# Mutating a nanobody against a UPF0637 protein

The target, Halolactibacillus UPF0637 protein SAMN05421668_105155 (possibly one domain of it): MTSTTFTQEDFEIFTIDGLTPRMAALKNTLQPKLRTIGDRIKNQLQEHLDTPLYLHVAKHQRRTVNPPIDSWFALSTNKRGYKKHPHFEVGLFNDRLFIYFALMHNVPDKAKLAQHLIDYQSVFDALDSSYVYALDHYDKEAYSLDTLNNQALAYFRKTKKADFLIGKQLTKQETIRMTSSDFDRFVLDTFTALLPLYFETTLAQMK

The starting nanobody: DVQLQASGGGSVQAGGSLRLSCVASQNPSSFYLMGWYRQVPGSQRERVALILDGRLIYAGSVEGRFTISRDNAKNSIYLQMNNLKPEDSAVYYCRAFTKRLYWGQGTQVTVSS

Modelled complex:
Amino acid sequence: MTSTTFTQEDFEIFTIDGLTPRMAALKNTLQPKLRTIGDRIKNQLQEHLDTPLYLHVAKHQRRTVNPPIDSWFALSTNKRGYKKHPHFEVGLFNDRLFIYFALMHNVPDKAKLAQHLIDYQSVFDALDSSYVYALDHYDKEAYSLDTLNNQALAYFRKTKKADFLIGKQLTKQETIRMTSSDFDRFVLDTFTALLPLYFETTLAQMK
Amino acid sequence: DVQLQASGGGSVQAGGSLRLSCVASQNPSSFYLMGWYRQVPGSQRERVALILDGRLIYAGSVEGRFTISRDNAKNSIYLQMNNLKPEDSAVYYCRAFTKRLYWGQGTQVTVSS
């Protein structure tokens, strides 16, 4: 018996037409799966941290017109919410899975956090060319970390709605080929490599 | 895997000094993060002093009184604590990050008034 994994059908939910049918599929199949997988990843990441982690699964409850194009779970040290806090997330679009450390546009003191990353770019030095970043959480396209520069970080600092997301993406096919143990190891290795960003941003928030 | 062994805790009167030591199983020059946290029962661990990618970072409550340093030849990280106050009483833990996070065992510091 294999542990719960993401399947082709999970990605195909984002091709269902209409808000109501897509939300029904999300609620009935993907959200329970995000909770199961997310809890498994949380417990393993928790072993490397001395701070409680809380699992959050995207609910999309404020959608009234456009169906969601993605869904995810987030791991945060904040029990009540994650979007205003630096956090880790794993999620799906219709054709890919993302594994990110995330600074959303609405984190407190975003400009200060962005400036800190501009000042201490050594946090990126250990991340190899397989890492990507994105500046908009609604955009499934991400850029090679090799293209990250002060212009991109300044855009994050200056632009009110800009996010900063960094980590890895897997294609749908890469994801569905993985065993649960290989998937968990891949996610945990990715999150562990991103921990310097977590250290730096939490430090910057305290100053 | 990295092993960390903390020592140097004890009891001291206010105004006194203590030096904490943390011996690592490998050369700490390779650590992205190393340093000291402390915990009072019922509270979260708080950052005391770190060497973070070569930068020295102190909590405001200890700045000017505590000094973090390292001796790479001895695989050691030190916390010199001067002018100790009762509010410095806690269990002190050393911490390191290379590719994973590691913690040492705690060492108790007790400062009496």
């Amino acid at each position: 018996m294999t542990s719960t994994t993401f399947t082709q059908e999970d990605f195909e939910i984002f091709t269902i037409d209409g808000l109501t049918p897509r939300m029904a599929a999300l609620k009935n199949t993907l959200q329970p799966k995000l909770r199961t997988i997310g809890d498994r990843i949380k417990n393993q990441l928790q072993e490397h941290l001395d701070t409680p982690l809380y699992l959050h699964v995207a609910k999309h409850q404020r959608r009234t017109v456009n169906p969601p194009i993605d869904s995810w779970f987030a791991l945060s040290t904040n029990k009540r919410g994650y979007k205003k806090h630096p956090h880790f997330e794993v999620g799906l679009f219709n054709d890919r899975l993302f594994i990110y450390f995330a600074l959303m546009h609405n984190v407190p003191d975003k400009a200060k956090l962005a400036q800190h990353l501009i000042d201490y770019q050594s946090v990126f030095d250990a991340l190899d060319s397989s890492y990507v970043y994105a500046l908009d959480h609604y955009d499934k396209e991400a850029y090679s970390l090799d293209t990250l520069n002060n212009q991109a970080l300044a855009y994050f600092r200056k632009t009110k709605k800009a996010d900063f997301l960094i980590g890895k993406q897997l294609t749908k096919q890469e994801t569905i080929r993985m065993t649960s143990s290989d998937f968990d190891r891949f996610v945990l290795d990715t999150f562990t490599a991103l921990l310097p960003l977590y250290f730096e941003t939490t430090l910057a928030q305290m100053k | 895997d990295v092993q960390l062994q903390a020592s140097g805790g004890g009891s001291v009167q206010a105004g006194g000094s203590l030096r904490l030591s943390c011996v690592a199983s490998q050369n700490p020059s390779s650590f992205y993060l190393m340093g000291w946290y402390r915990q009072v029962p019922g509270s979260q661990r708080e950052r005391v002093a770190l060497i973070l990618d070569g930068r020295l970072i102190y909590a405001g409550s200890v700045e000017g009184r505590f000094t973090i340093s390292r001796d790479n030849a001895k695989n050691s990280i030190y916390l010199q604590m001067n002018n100790l106050k009762p509010e410095d009483s806690a269990v002190y833990y050393c911490r390191a990050f290379t590719k994973r996070l590691y913690w040492g065992q705690g060492t108790q510091v007790t400062v009496s008034s």

The site was largely helical. It combined the target's hydrophobic L195, P196, F199 and L203 with polar H48, S122 and E200, and with D50 and Y120 on loops. All structures and binding effects described here were computed, not measured.

At the start, the binder's Y32 and L33 (CDR1) and F97 and L101 (CDR3) covered the hydrophobic patch around target P196 and F199. In CDR2, binder D53 hydrogen-bonded to target S122, and binder R55 formed a salt bridge with target E200.

Numbering is sequential along each chain and follows no antibody scheme. Each trial mutated the parent, meaning the best design so far, and was compared with it.

## Trial 1: M34I/L101M

Carrying M34I/L101M, the nanobody was predicted to bind far more strongly. Binder position 34 made no lasting target contact with either side chain. L101 had rested against target H48, L195 and F199, whereas M101 kept only F199, and binder L52 gained target A204. These contacts did not explain so large a gain. Flexible methionine may have settled better, or I34 may have supported CDR1. Both mutations passed into the new parent.

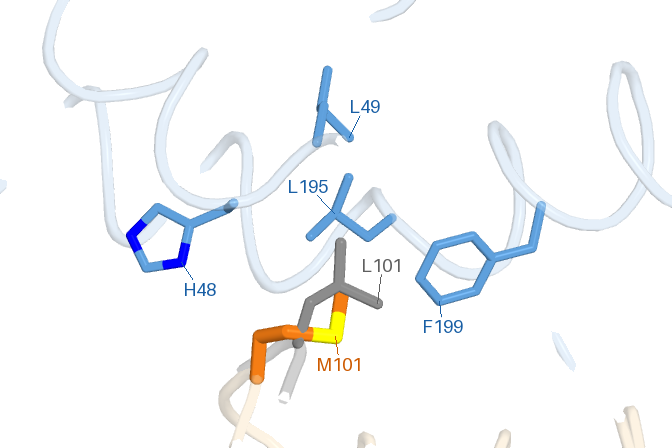
L101M beside target H48, L49, L195 and F199, with the old side chain gray, the new one orange and target residues blue. Each close-up shows one of several predicted models, with close polar atoms joined by dashes; only those that persist from model to model count as bonds in the text.

## Trial 2: Y32V/Y58D

Following Y32V/Y58D, predicted binding was greatly reduced, and the nanobody could not be placed reliably. Binder Y32 had lain against target P196 and hydrogen-bonded to target E200, while binder Y58 only grazed target Q205. Valine lacks both the reach and the hydroxyl of tyrosine, making Y32V the likelier cause, although Y58D also added a negative charge. The parent was kept.

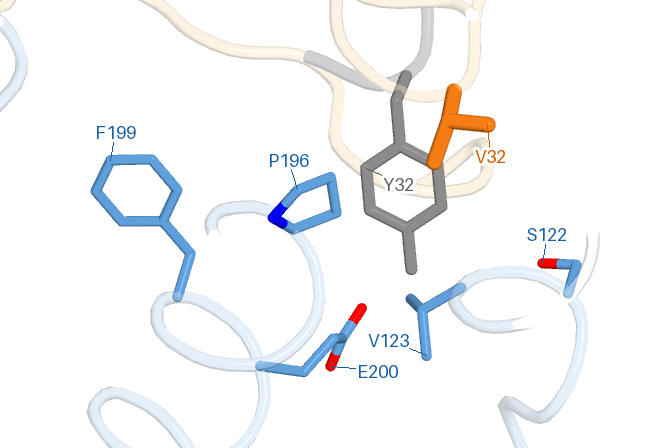
Y32V with target S122, V123, P196, F199 and E200.

## Trial 3: L52I/M101F

As a variant of the parent, L52I/M101F was computed to be a much weaker binder, with no dependable binding geometry, and was discarded. Binder L52 and M101 had both touched target F199. Isoleucine branches nearer the backbone than leucine, and phenylalanine is bulkier and stiffer than methionine, so either could have spoiled the fit.

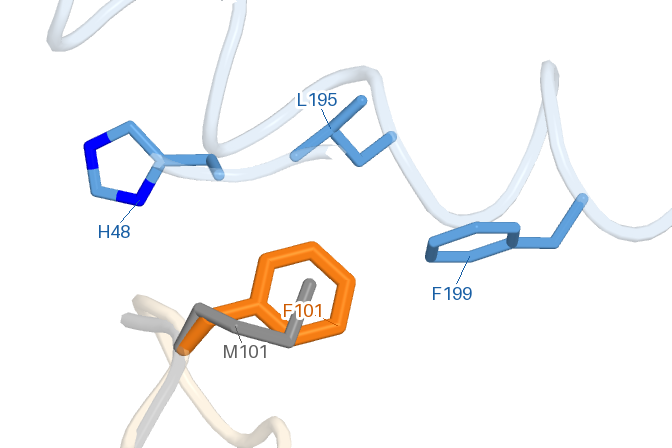
M101F with target H48, L195 and F199.

## Trial 4: L33G/R55N

The prediction for L33G/R55N was a large setback, and the parent stood. No convincing complex emerged. Glycine removed the binder side chain that had covered target F199. Short, neutral asparagine could not reproduce R55's salt bridge to target E200 and probably could not reach target Y120. Either loss might have sufficed.

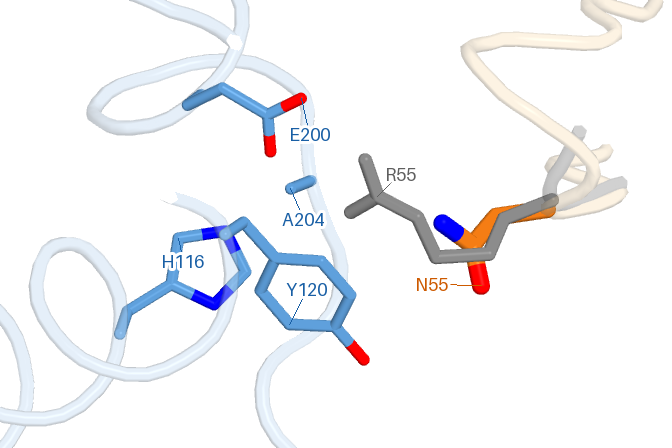
R55N, laid onto the parent's pose, with target H116, Y120, E200 and A204.

## Trial 5: L33F/F97L

With L33F/F97L, the nanobody was expected to bind far more weakly, and its placement became uncertain. Binder L33 had met target F199, and binder F97 had spanned target T192, L195, P196 and F199. Exchanging the two side chains preserved overall hydrophobicity, suggesting that this patch depended on where the bulk sat. Neither mutation was retained.

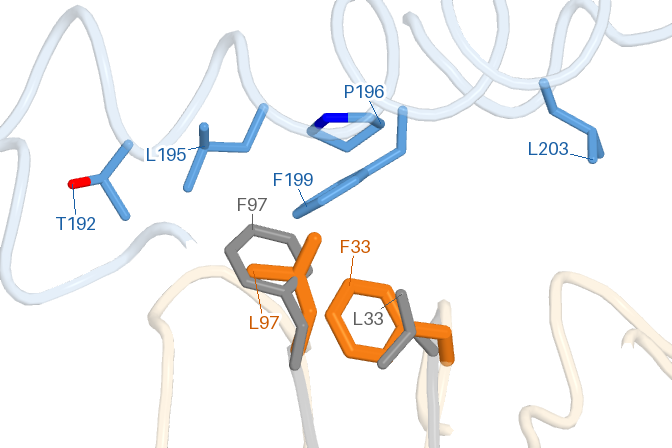
F97L and L33F with target T192, L195, P196, F199 and L203.

## Trial 6: Y32F/D53G

After Y32F/D53G, modelled binding fell sharply, and the variant was dropped. Binder F32 spread over target S122, V123, P196, F199 and E200 but had no hydroxyl to bond with E200. Binder G53 removed a negative charge near target E200, yet also lost the hydrogen bond to target S122. Broader packing apparently could not replace the polar bonds.

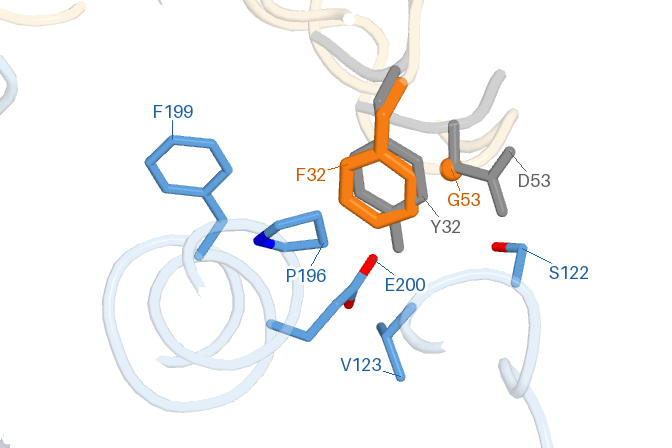
Y32F and D53G with target S122, V123, P196, F199 and E200.

## Trial 7: L33S/I57M

L33S/I57M was predicted to be a much poorer binder than the parent, which remained in place. The complex was too uncertain to interpret. Binder I57 had only skimmed target L203, A204 and Q205, whereas binder L33 sat against target F199. Putting small, polar serine beside that aromatic ring was the more plausible fault, though it was not tested alone.

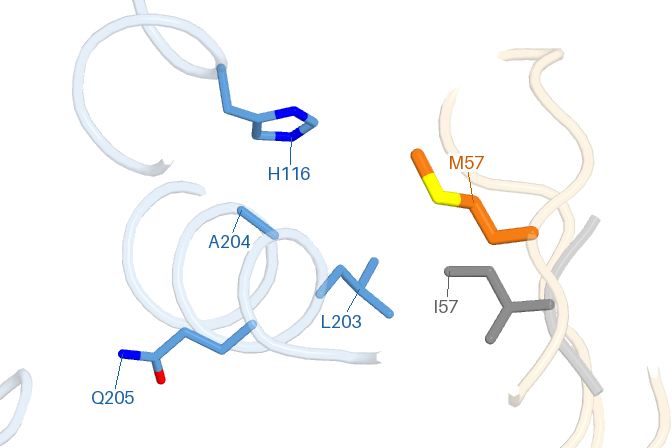
I57M with target H116, L203, A204 and Q205.

## Trial 8: L52I/R95M

In computed terms, L52I/R95M was a neutral change and was not adopted. Binder I52 still met target F199 and E200, trading A204 for L203. In CDR3, M95 lost the arginine's salt bridge to target D50 and its hydrogen bond to the target H48 backbone. However, the binder's framework R47 picked up target D50, T202 and M206, perhaps compensating. The tolerance of L52I here cast suspicion on M101F in trial 3.

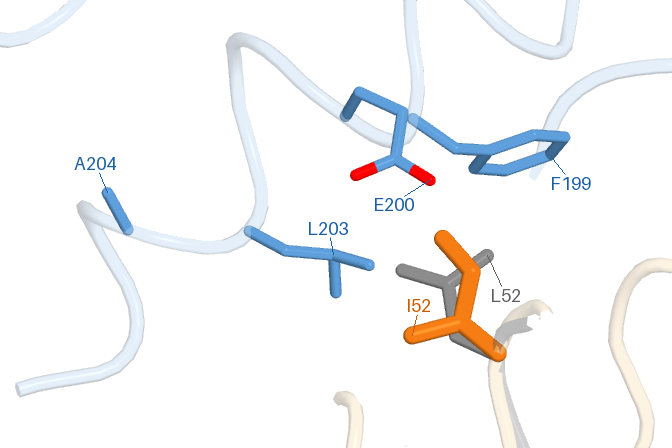
L52I with target F199, E200, L203 and A204.

## Trial 9: R55S/R95M

Carrying R55S/R95M, the nanobody was predicted to bind far less well and found no reliable position on the target. Binder salt bridges to both target E200 and target D50 were removed. Because R95M had been tolerated in trial 8, albeit with a different partner, the loss of R55 was the likelier cause. The parent was unchanged.

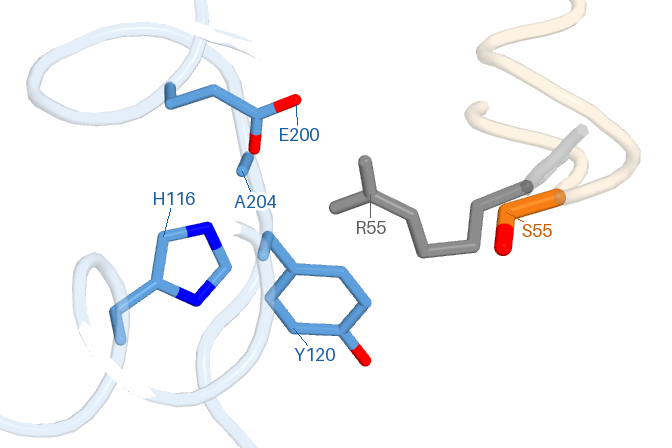
R55S, laid onto the parent's pose, with target H116, Y120, E200 and A204.

## Trial 10: R55H/K99Q

Following R55H/K99Q, expected binding dropped steeply, with no well-defined complex, and the pair was rejected. Binder K99, in CDR3, had only brushed target T192. Histidine at binder position 55 might still stack on target Y120, but it is shorter than arginine and mostly uncharged, so it was probably a poor partner for target E200.

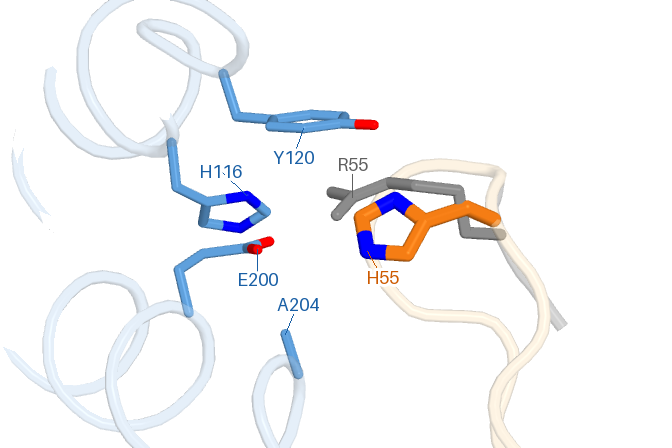
R55H with target H116, Y120, E200 and A204.

## Trial 11: D53S/K99N

Relative to the parent, D53S/K99N was modelled as a far weaker binder, of uncertain placement, and was set aside. Binder K99 had contributed little direct contact. Serine at binder position 53 removed the like charge near target E200 but may have been too short to bond with target S122. An effect of K99N on the loop could not be excluded.

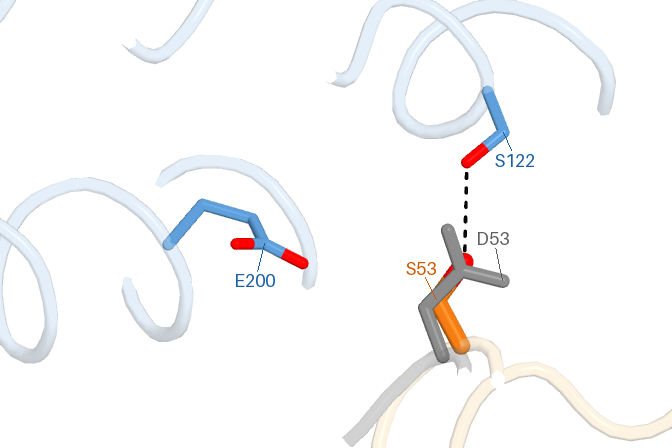
D53S with target S122 and E200.

## Trial 12: D53N/R95P

The predicted result of D53N/R95P was an improvement. Binder N53 kept the hydrogen bond to target S122 without placing a negative charge beside target E200. Unlike glycine or serine, asparagine preserves aspartate's size, which plausibly let it relieve the repulsion and still reach its partner.

Binder P95 gave up the bonds to target H48 and D50, while binder R47 gained contact with target M206. Proline may also have stiffened the base of CDR3, so neither mutation could take sole credit. This variant became the parent.

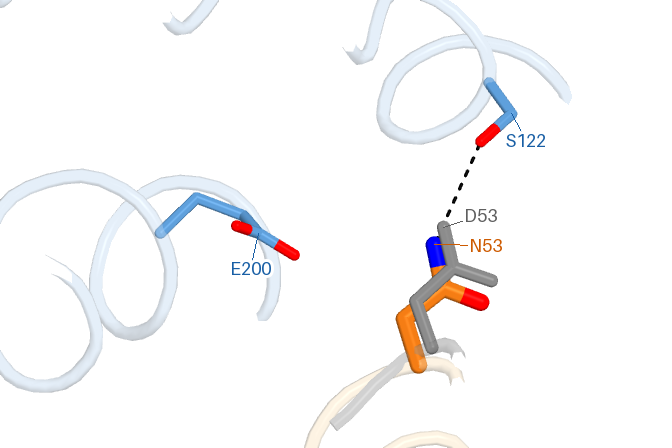
D53N with target S122 and E200.

## Trial 13: K99G/R100E

With K99G/R100E, the nanobody was computed to bind much more weakly, so the parent was retained. Binder G99 still grazed target T192, binder E100 lay against target H48 as R100 had, and binder Q44 gained a hydrogen bond to target Y54. The contacts thus left the loss unexplained. A more negative CDR3 may have suited this acidic site poorly, or glycine may have loosened the loop.

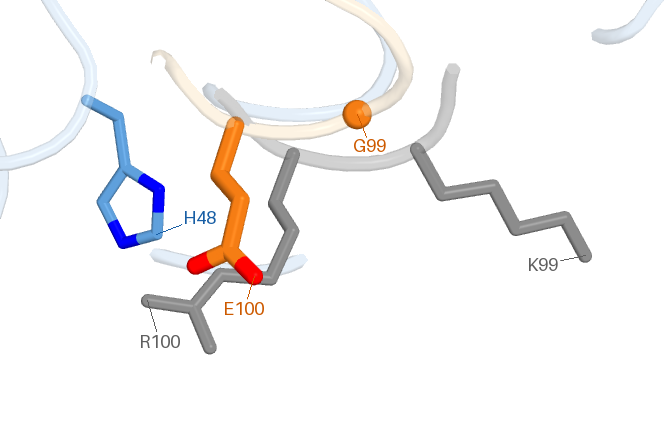
R100E and K99G with target H48.

## Trial 14: F97M/K99Q

After F97M/K99Q, predicted binding was reduced, and the variant was not kept. Binder M97 reached the same target residues as F97, namely L195, P196 and F199, and binder Q99 made only glancing contacts near target T192. A flexible chain may have covered the patch less well than a flat ring, although the lost lysine charge could also have mattered.

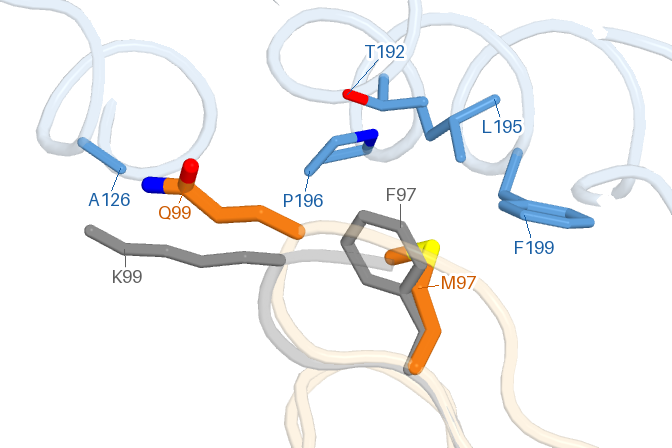
F97M and K99Q with target A126, T192, L195, P196 and F199.

## Trial 15: L33I/F97M

As a variant of the parent, L33I/F97M was expected to be a far weaker binder and was rejected. It could not be positioned with any certainty. Both replaced binder side chains had touched target F199. Since a defined complex had survived F97M in trial 14, isoleucine's different branching at position 33 probably added to the damage.

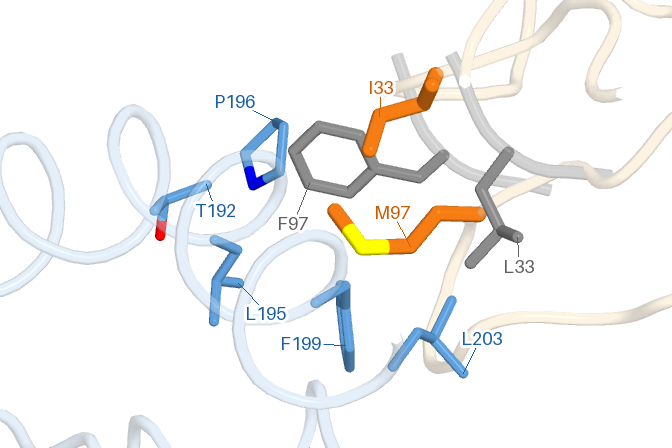
F97M and L33I with target T192, L195, P196, F199 and L203.

## The final design

The best design came from trial 12 and carried M34I/D53N/R95P/L101M. It was predicted to bind far better than the starting nanobody, through a confidently modelled interface.

Its sequence: DVQLQASGGGSVQAGGSLRLSCVASQNPSSFYLIGWYRQVPGSQRERVALILNGRLIYAGSVEGRFTISRDNAKNSIYLQMNNLKPEDSAVYYCPAFTKRMYWGQGTQVTVSS

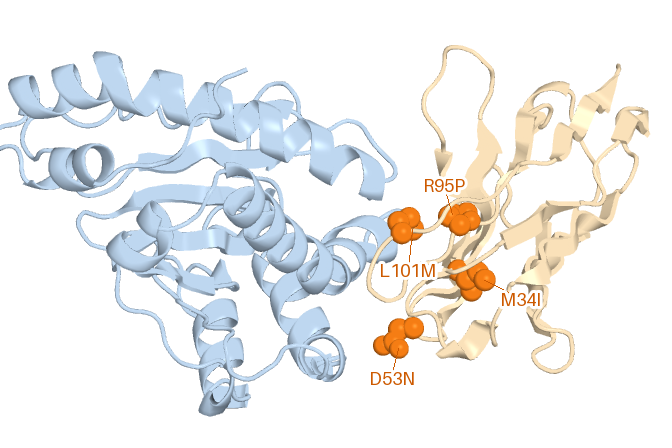
The final complex, with the target pale blue, the binder pale orange and the side chains that differ from the start as orange spheres.

## What this target wants from a binder

The predictions favored close-fitting hydrophobic cover for target L195, P196 and F199. On the binder, this meant leucine at 33, phenylalanine at 97, leucine or isoleucine at 52, and methionine at 101, which also touched target H48 in the final model. Methionine arrived together with the non-contacting I34.

Around target E200, they favored hydrogen-bond donors and positive charge: binder Y32 with its hydroxyl, R55 for the salt bridge and contact with target Y120, and neutral N53 bonding to target S122. Binder R95 appeared dispensable. In the final model, the framework's Y37, Q44 and R47 met target D50, P52 and M206, respectively.

The predictions argued against reshaping binder L33 or F97, removing Y32's hydroxyl, replacing R55, shrinking position 53, putting a ring at 101, or stripping positive charge from 99 and 100. Because mutations were always paired, these preferences remain inferences about individual positions.